# Substitutions in a minibinder against a DUF167 protein

The target was a DUF167 domain-containing protein from Thermoflavifilum, possibly just one domain of it: MQTTLTIHVHAPARQARYRWLDTSTLKMHVCAPREKGKANEQLIADLASHLHLNKQDIQMVSGHTSTLKRVILPLSLEEIHQRMP

The starting design was a 92-residue minibinder: PSRGEIEELLEKLKEIEEVLEEISDPITLRQVRLQNIIDELERRAPGYSELVKQIRELAEEIGRPIDKFFRAGMRISEVIYKMEDKLRREMQ

Predicted complex (target, then binder):
Amino acid sequence: MQTTLTIHVHAPARQARYRWLDTSTLKMHVCAPREKGKANEQLIADLASHLHLNKQDIQMVSGHTSTLKRVILPLSLEEIHQRMP
Amino acid sequence: PSRGEIEELLEKLKEIEEVLEEISDPITLRQVRLQNIIDELERRAPGYSELVKQIRELAEEIGRPIDKFFRAGMRISEVIYKMEDKLRREMQ
Repeated sequence: MQTTLTIHVHAPARQARYRWLDTSTLKMHVCAPREKGKANEQLIADLASHLHLNKQDIQMVSGHTSTLKRVILPLSLEEIHQRMP
Repeated sequence: PSRGEIEELLEKLKEIEEVLEEISDPITLRQVRLQNIIDELERRAPGYSELVKQIRELAEEIGRPIDKFFRAGMRISEVIYKMEDKLRREMQ
């Protein structure tokens, strides 16, 4: 069971946080600079932590160099919202 | 500039940061909606793959200046972070 989320990443942030913009779109603030994939690494780490996943379970499928990214997760949308309300 | 002037500047920069976020969130949702429409076209009309490809390229062209706008707004957050860090160190 897989879900694709769209994530708008704000980096750098002074504190980590997130909010849902709609049922499958997140705005995430990550405490990392935008340079050299550091924000992407931090985004994956934050998601893994929130969702109780290994980083390897999260696949970024688009937006590696864009602020708007898509990731695939091995959870249903319902499970994701239960862990990230 | 005095310490009081720097603190006032920081407050104004944070207000600008908030305004830019209020502008960016609805734009993000419209980009997502556009992408979803294109994805659906690709699924429902495989015989129109060339047209869908052209529409996707147009969406990417529109997306570039939007991403540039988002990145410009985030530079304000970088400035705020650096200024707060400098003030914090000078308080030691």

Two binder helices lay across the target's strands and loops. Helix 1 set E21 and D25 against a basic patch formed by target R17, R19 and K27, while its T28 and L29 covered target L21. Helix 2 ran from target S66 and T67 past H8, H10 and R34 to R14.

All structures and outcomes here were predicted by computer, with nothing measured in a lab. Each step tested a substitution on the working design, the best so far.

## M to L at position 74

Changing M to L at position 74, in helix 2, underperformed the starting design in silico. Methionine had touched target H10, R34 and T67, whereas leucine missed T67, perhaps because its branched chain had less reach. M74 stayed.

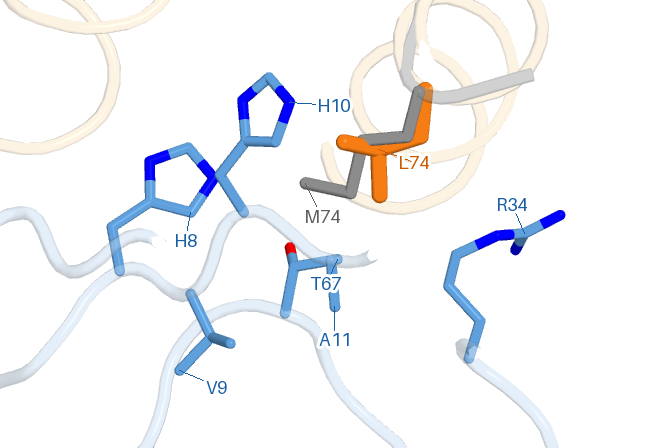
M (gray) to L (orange) at position 74, with target residues including H10, R34 and T67 in blue. Each close-up shows one of several predicted models, with close polar atoms joined by dashes; the text goes by what most predictions agree on, which may be fewer bonds.

## F to S at position 70

The calculation disfavored F to S at position 70, in helix 2. The ring had rested against target H8. Serine hydrogen-bonded to H8 and touched target T67, apparently too little to replace aromatic packing, and was dropped.

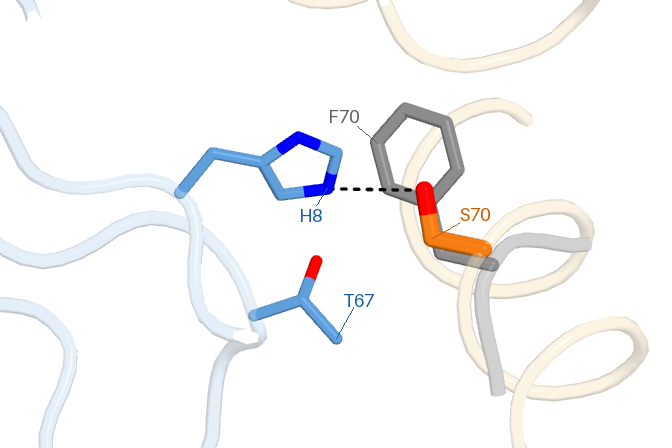
F to S at position 70, beside target H8 and T67.

## D to E at position 67

D to E at position 67, in helix 2, scored about level with the working design and was not kept. Aspartate had hydrogen-bonded to target S66 and T67. Glutamate left S66 but still bonded to the side chain and backbone of T67, which seemed sufficient.

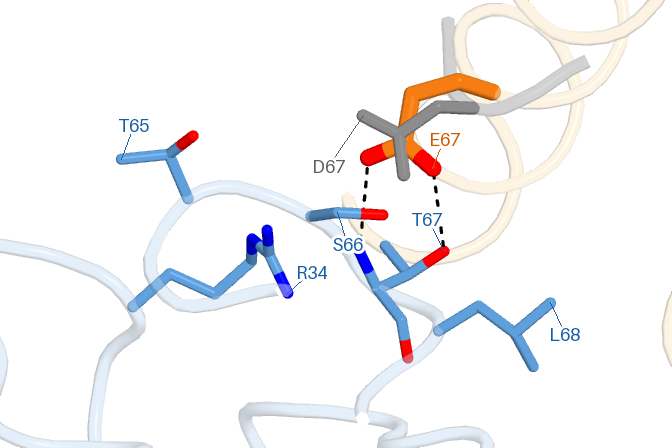
D to E at position 67, near target S66 and T67.

## D to L at position 25

In helix 1, D to L at position 25 was predicted to impair binding and was discarded. Leucine kept contact with target L21 but exchanged salt bridges to target R19 and K27 for simple packing against K27, probably a poor trade beside a charged patch.

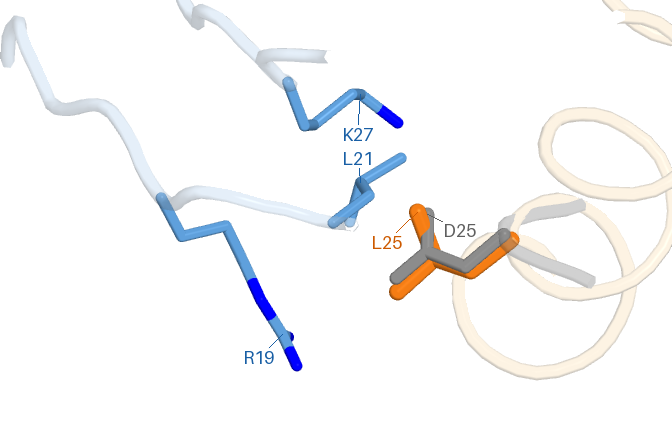
D to L at position 25, with target R19, L21 and K27.

## F to L at position 70

F to L at position 70 came out behind in the prediction, so F70 remained. Both side chains lay against target H8, suggesting that a flat ring suited the histidine better than an aliphatic group did.

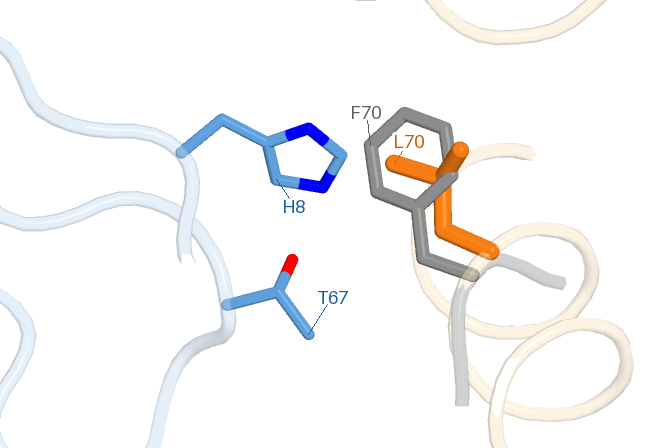
F to L at position 70, next to target H8 and T67.

## L to W at position 29

L to W at position 29, in helix 1, scored far below the working design. Leucine had nestled among target L21, D22 and T25, while tryptophan met only L21. The indole was probably too bulky, and leucine was retained.

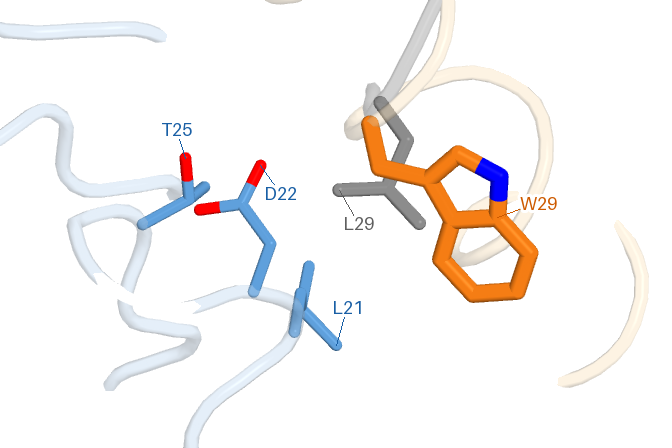
L to W at position 29, with target L21, D22 and T25.

## E to D at position 84

The prediction was largely indifferent to E to D at position 84, in helix 2. Either acid formed a salt bridge with target R14, so length appeared unimportant. E84 stayed.

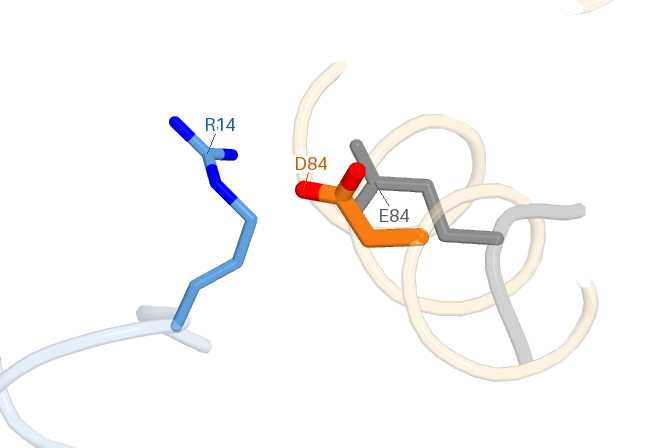
E to D at position 84, beside target R14.

## D to W at position 25

D to W at position 25 was strongly disfavored by the calculation and set aside. The binder could no longer be placed reliably, leaving no new contacts to interpret. Added bulk and removal of the charge that paired with target R19 and K27 were plausible causes.

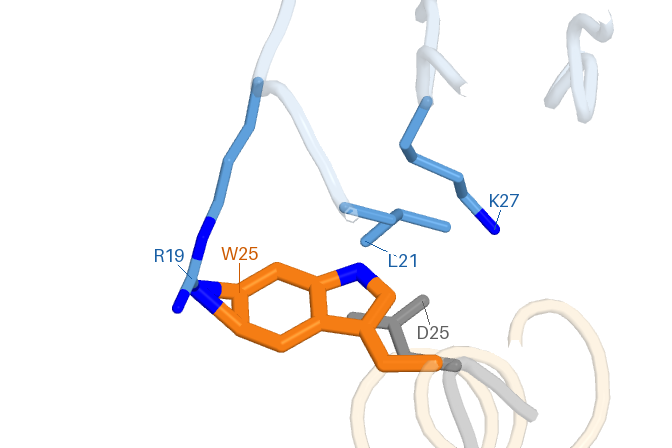
D to W at position 25, shown with target R19, L21 and K27.

## F to N at position 70

F to N at position 70 underperformed in silico and was dropped. Asparagine hydrogen-bonded to target H8 and T67 but lacked the ring's packing against H8. As with serine, polar bonds did not seem to compensate.

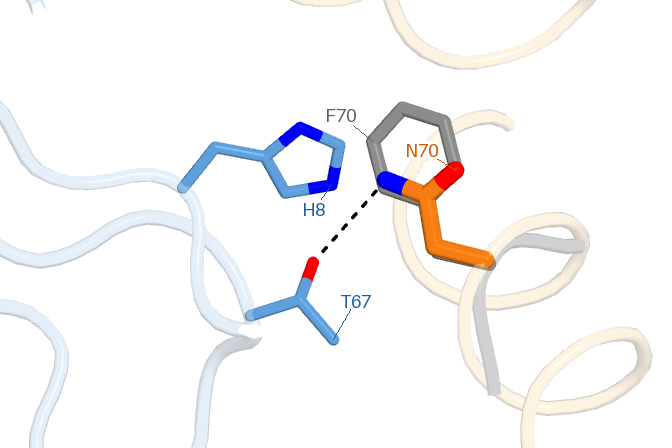
F to N at position 70, near target H8 and T67.

## M to E at position 74

M to E at position 74 was predicted to improve binding. Glutamate gave up target T67 but still touched target H10, adding a hydrogen bond to the backbone of A11 and a salt bridge with R34. Unlike methionine or leucine, it could offset that arginine's charge, a likely benefit with binder R71 also nearby. E74 entered the working design.

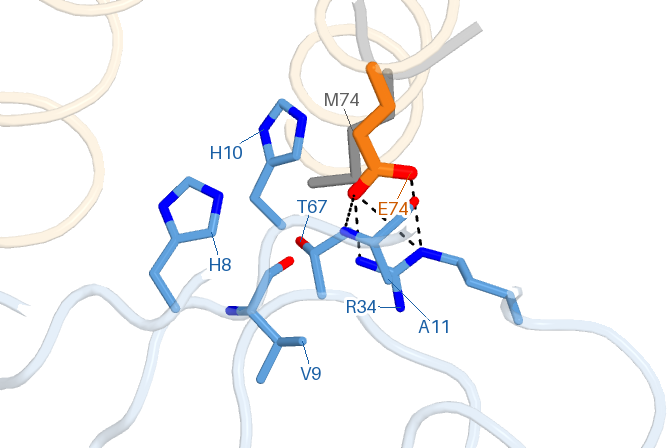
M to E at position 74, among target H10, A11, R34 and T67.

## F to L at position 70, alongside E74

Repeated on the new working design, F to L at position 70 came out far behind in the prediction. Phenylalanine now spanned target H8 and T67, while leucine reached only H8, which may explain the larger penalty. F70 was retained.

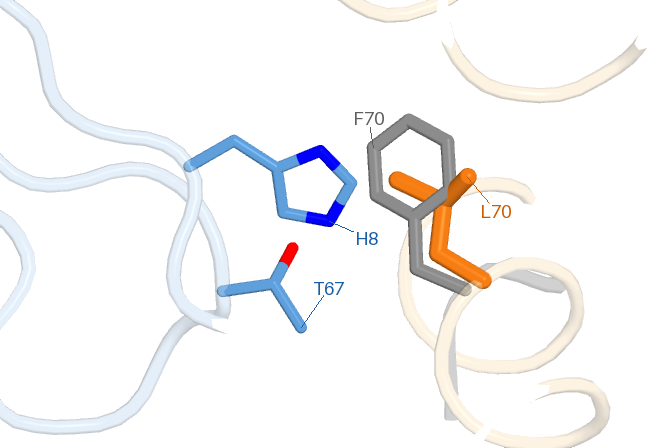
F to L at position 70, with target H8 and T67.

## D to K at position 39

D to K at position 39, in helix 1, made little computed difference and was not adopted. The salt bridge to target R70 vanished, and lysine found no lasting partner. Binder Q35 gained a hydrogen bond to that arginine, possibly compensating.

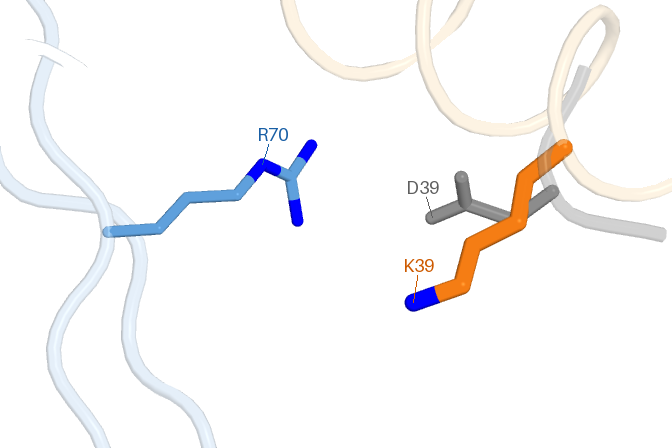
D to K at position 39, near target R70.

## D to N at position 25

D to N at position 25 roughly tied with the working design in silico, so D25 stayed. Asparagine lost the salt bridge to target R19, but still touched target L21 and hydrogen-bonded to K27. Given the leucine and tryptophan results, small size and polarity seemed more important than charge.

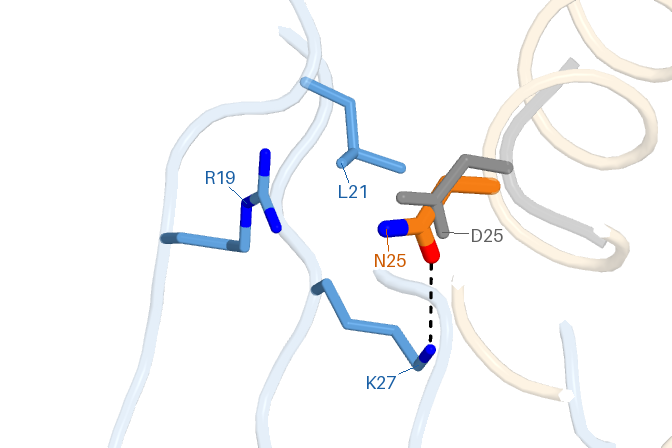
D to N at position 25, beside target R19, L21 and K27.

## D to Y at position 67

D to Y at position 67 scored below the working design and was discarded. Tyrosine leaned on target S66 and T67 without aspartate's hydrogen bonds to T67, and binder R71 lost its bond to the backbone of target T65. This loop appeared to prefer an acid's hydrogen bonding to aromatic bulk.

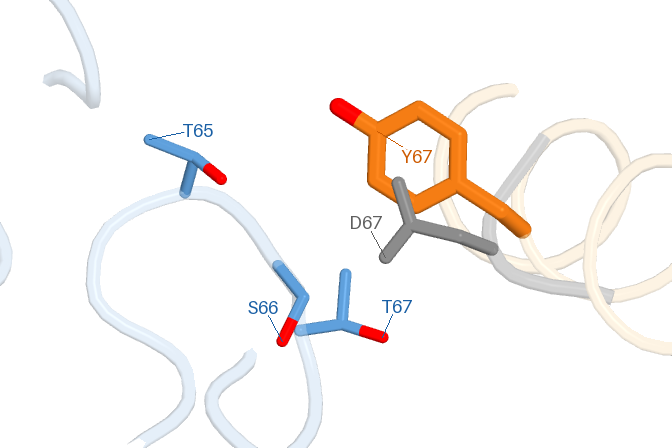
D to Y at position 67, with target T65, S66 and T67.

## D to E at position 39

D to E at position 39 was about neutral in the calculation, and D39 remained. Glutamate preserved the salt bridge with target R70. Since lysine had fared similarly, that pairing was probably dispensable.

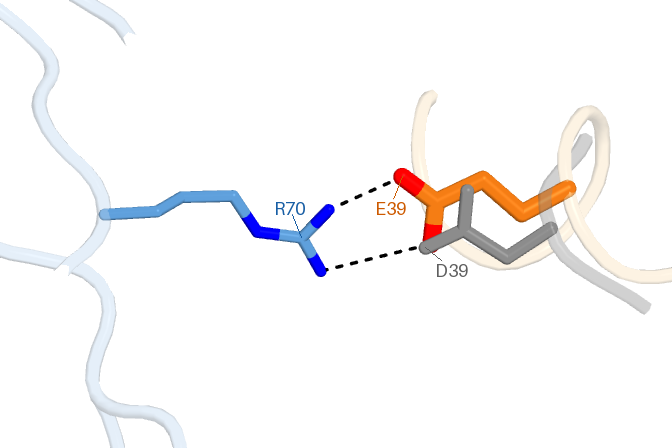
D to E at position 39, beside target R70.

## V to L at position 32

V to L at position 32, in helix 1, was predicted to impair binding and was dropped. Valine had touched target T6, and leucine reached target T25 as well. Binder D39 lost its salt bridge to target R70, but that loss had been tolerated before, so the contacts gave no clear explanation.

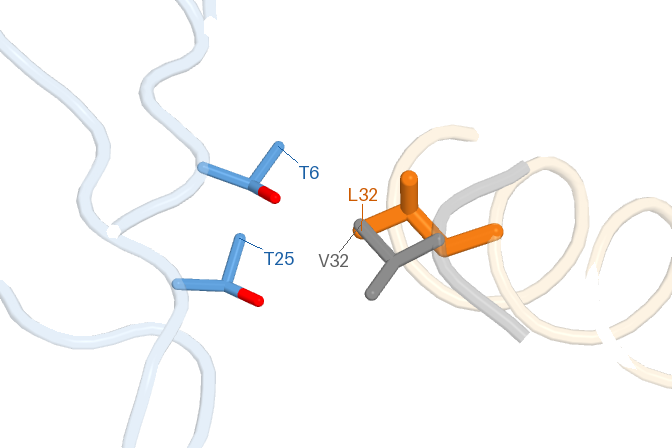
V to L at position 32, with target T6 and T25.

## K to E at position 14

K to E at position 14, in helix 1, outperformed the working design in silico and was carried forward. Neither residue made persistent contact with the target, although the backbone of binder Y81 gained a hydrogen bond to target R14. Longer-range attraction to this basic surface may have helped, but the contacts left the cause open.

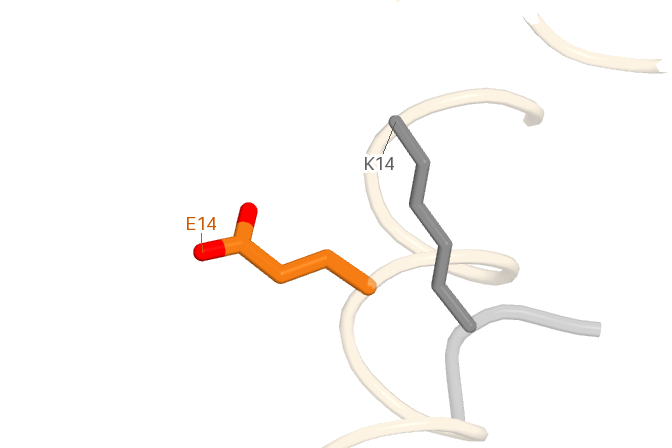
K to E at position 14, with no target residue close enough to draw.

## E to N at position 60

E to N at position 60, in helix 2, left the prediction essentially unchanged and was not kept. Neither side chain steadily engaged the target, so there was presumably little to gain or lose.

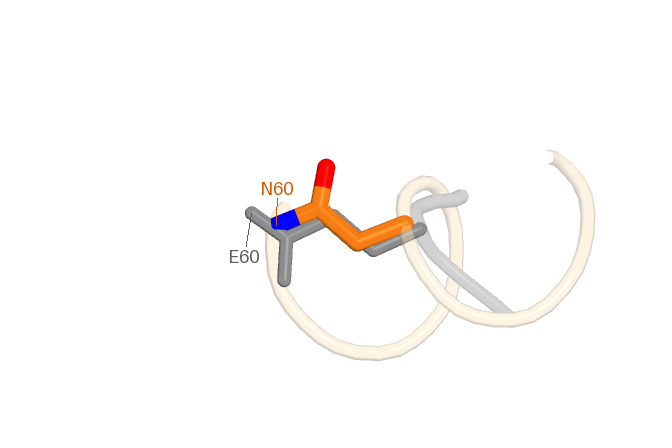
E to N at position 60, with no target residue near enough to show.

## The final design

The best design overall was: PSRGEIEELLEKLEEIEEVLEEISDPITLRQVRLQNIIDELERRAPGYSELVKQIRELAEEIGRPIDKFFRAGERISEVIYKMEDKLRREMQ

It combined M to E at position 74 with K to E at position 14. It scored far above the starting design, and its interface was predicted with confidence.

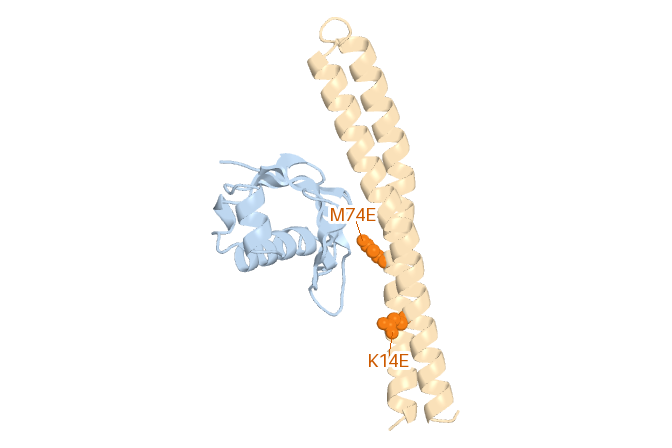
The final complex, with the target pale blue, the binder pale orange and the substituted side chains as orange spheres.

## What this target wants from a binder

The predictions favored acidic groups at selected places on this basic surface. Glutamate at binder position 74 paired with target R34 and was preferred to methionine, which was preferred to leucine. Glutamate also beat lysine at position 14 without a steady contact. In the final model, binder E21 paired with target R17 and R19, and binder D85 with target R14, though neither position was varied.

For packing, the calculations favored phenylalanine at binder position 70 against target H8, leucine at 29 against target L21, and valine at 32 against target T6. Among the polar positions, 25 did best with a small side chain, D or N, and 67 with D or E hydrogen-bonded to target T67. Positions 39, 60 and 84 tolerated the substitutions tried.

The predictions argued against removing the ring at binder position 70, enlarging the side chains at 29 or 32, putting hydrophobic residues at 25, or placing tyrosine at 67.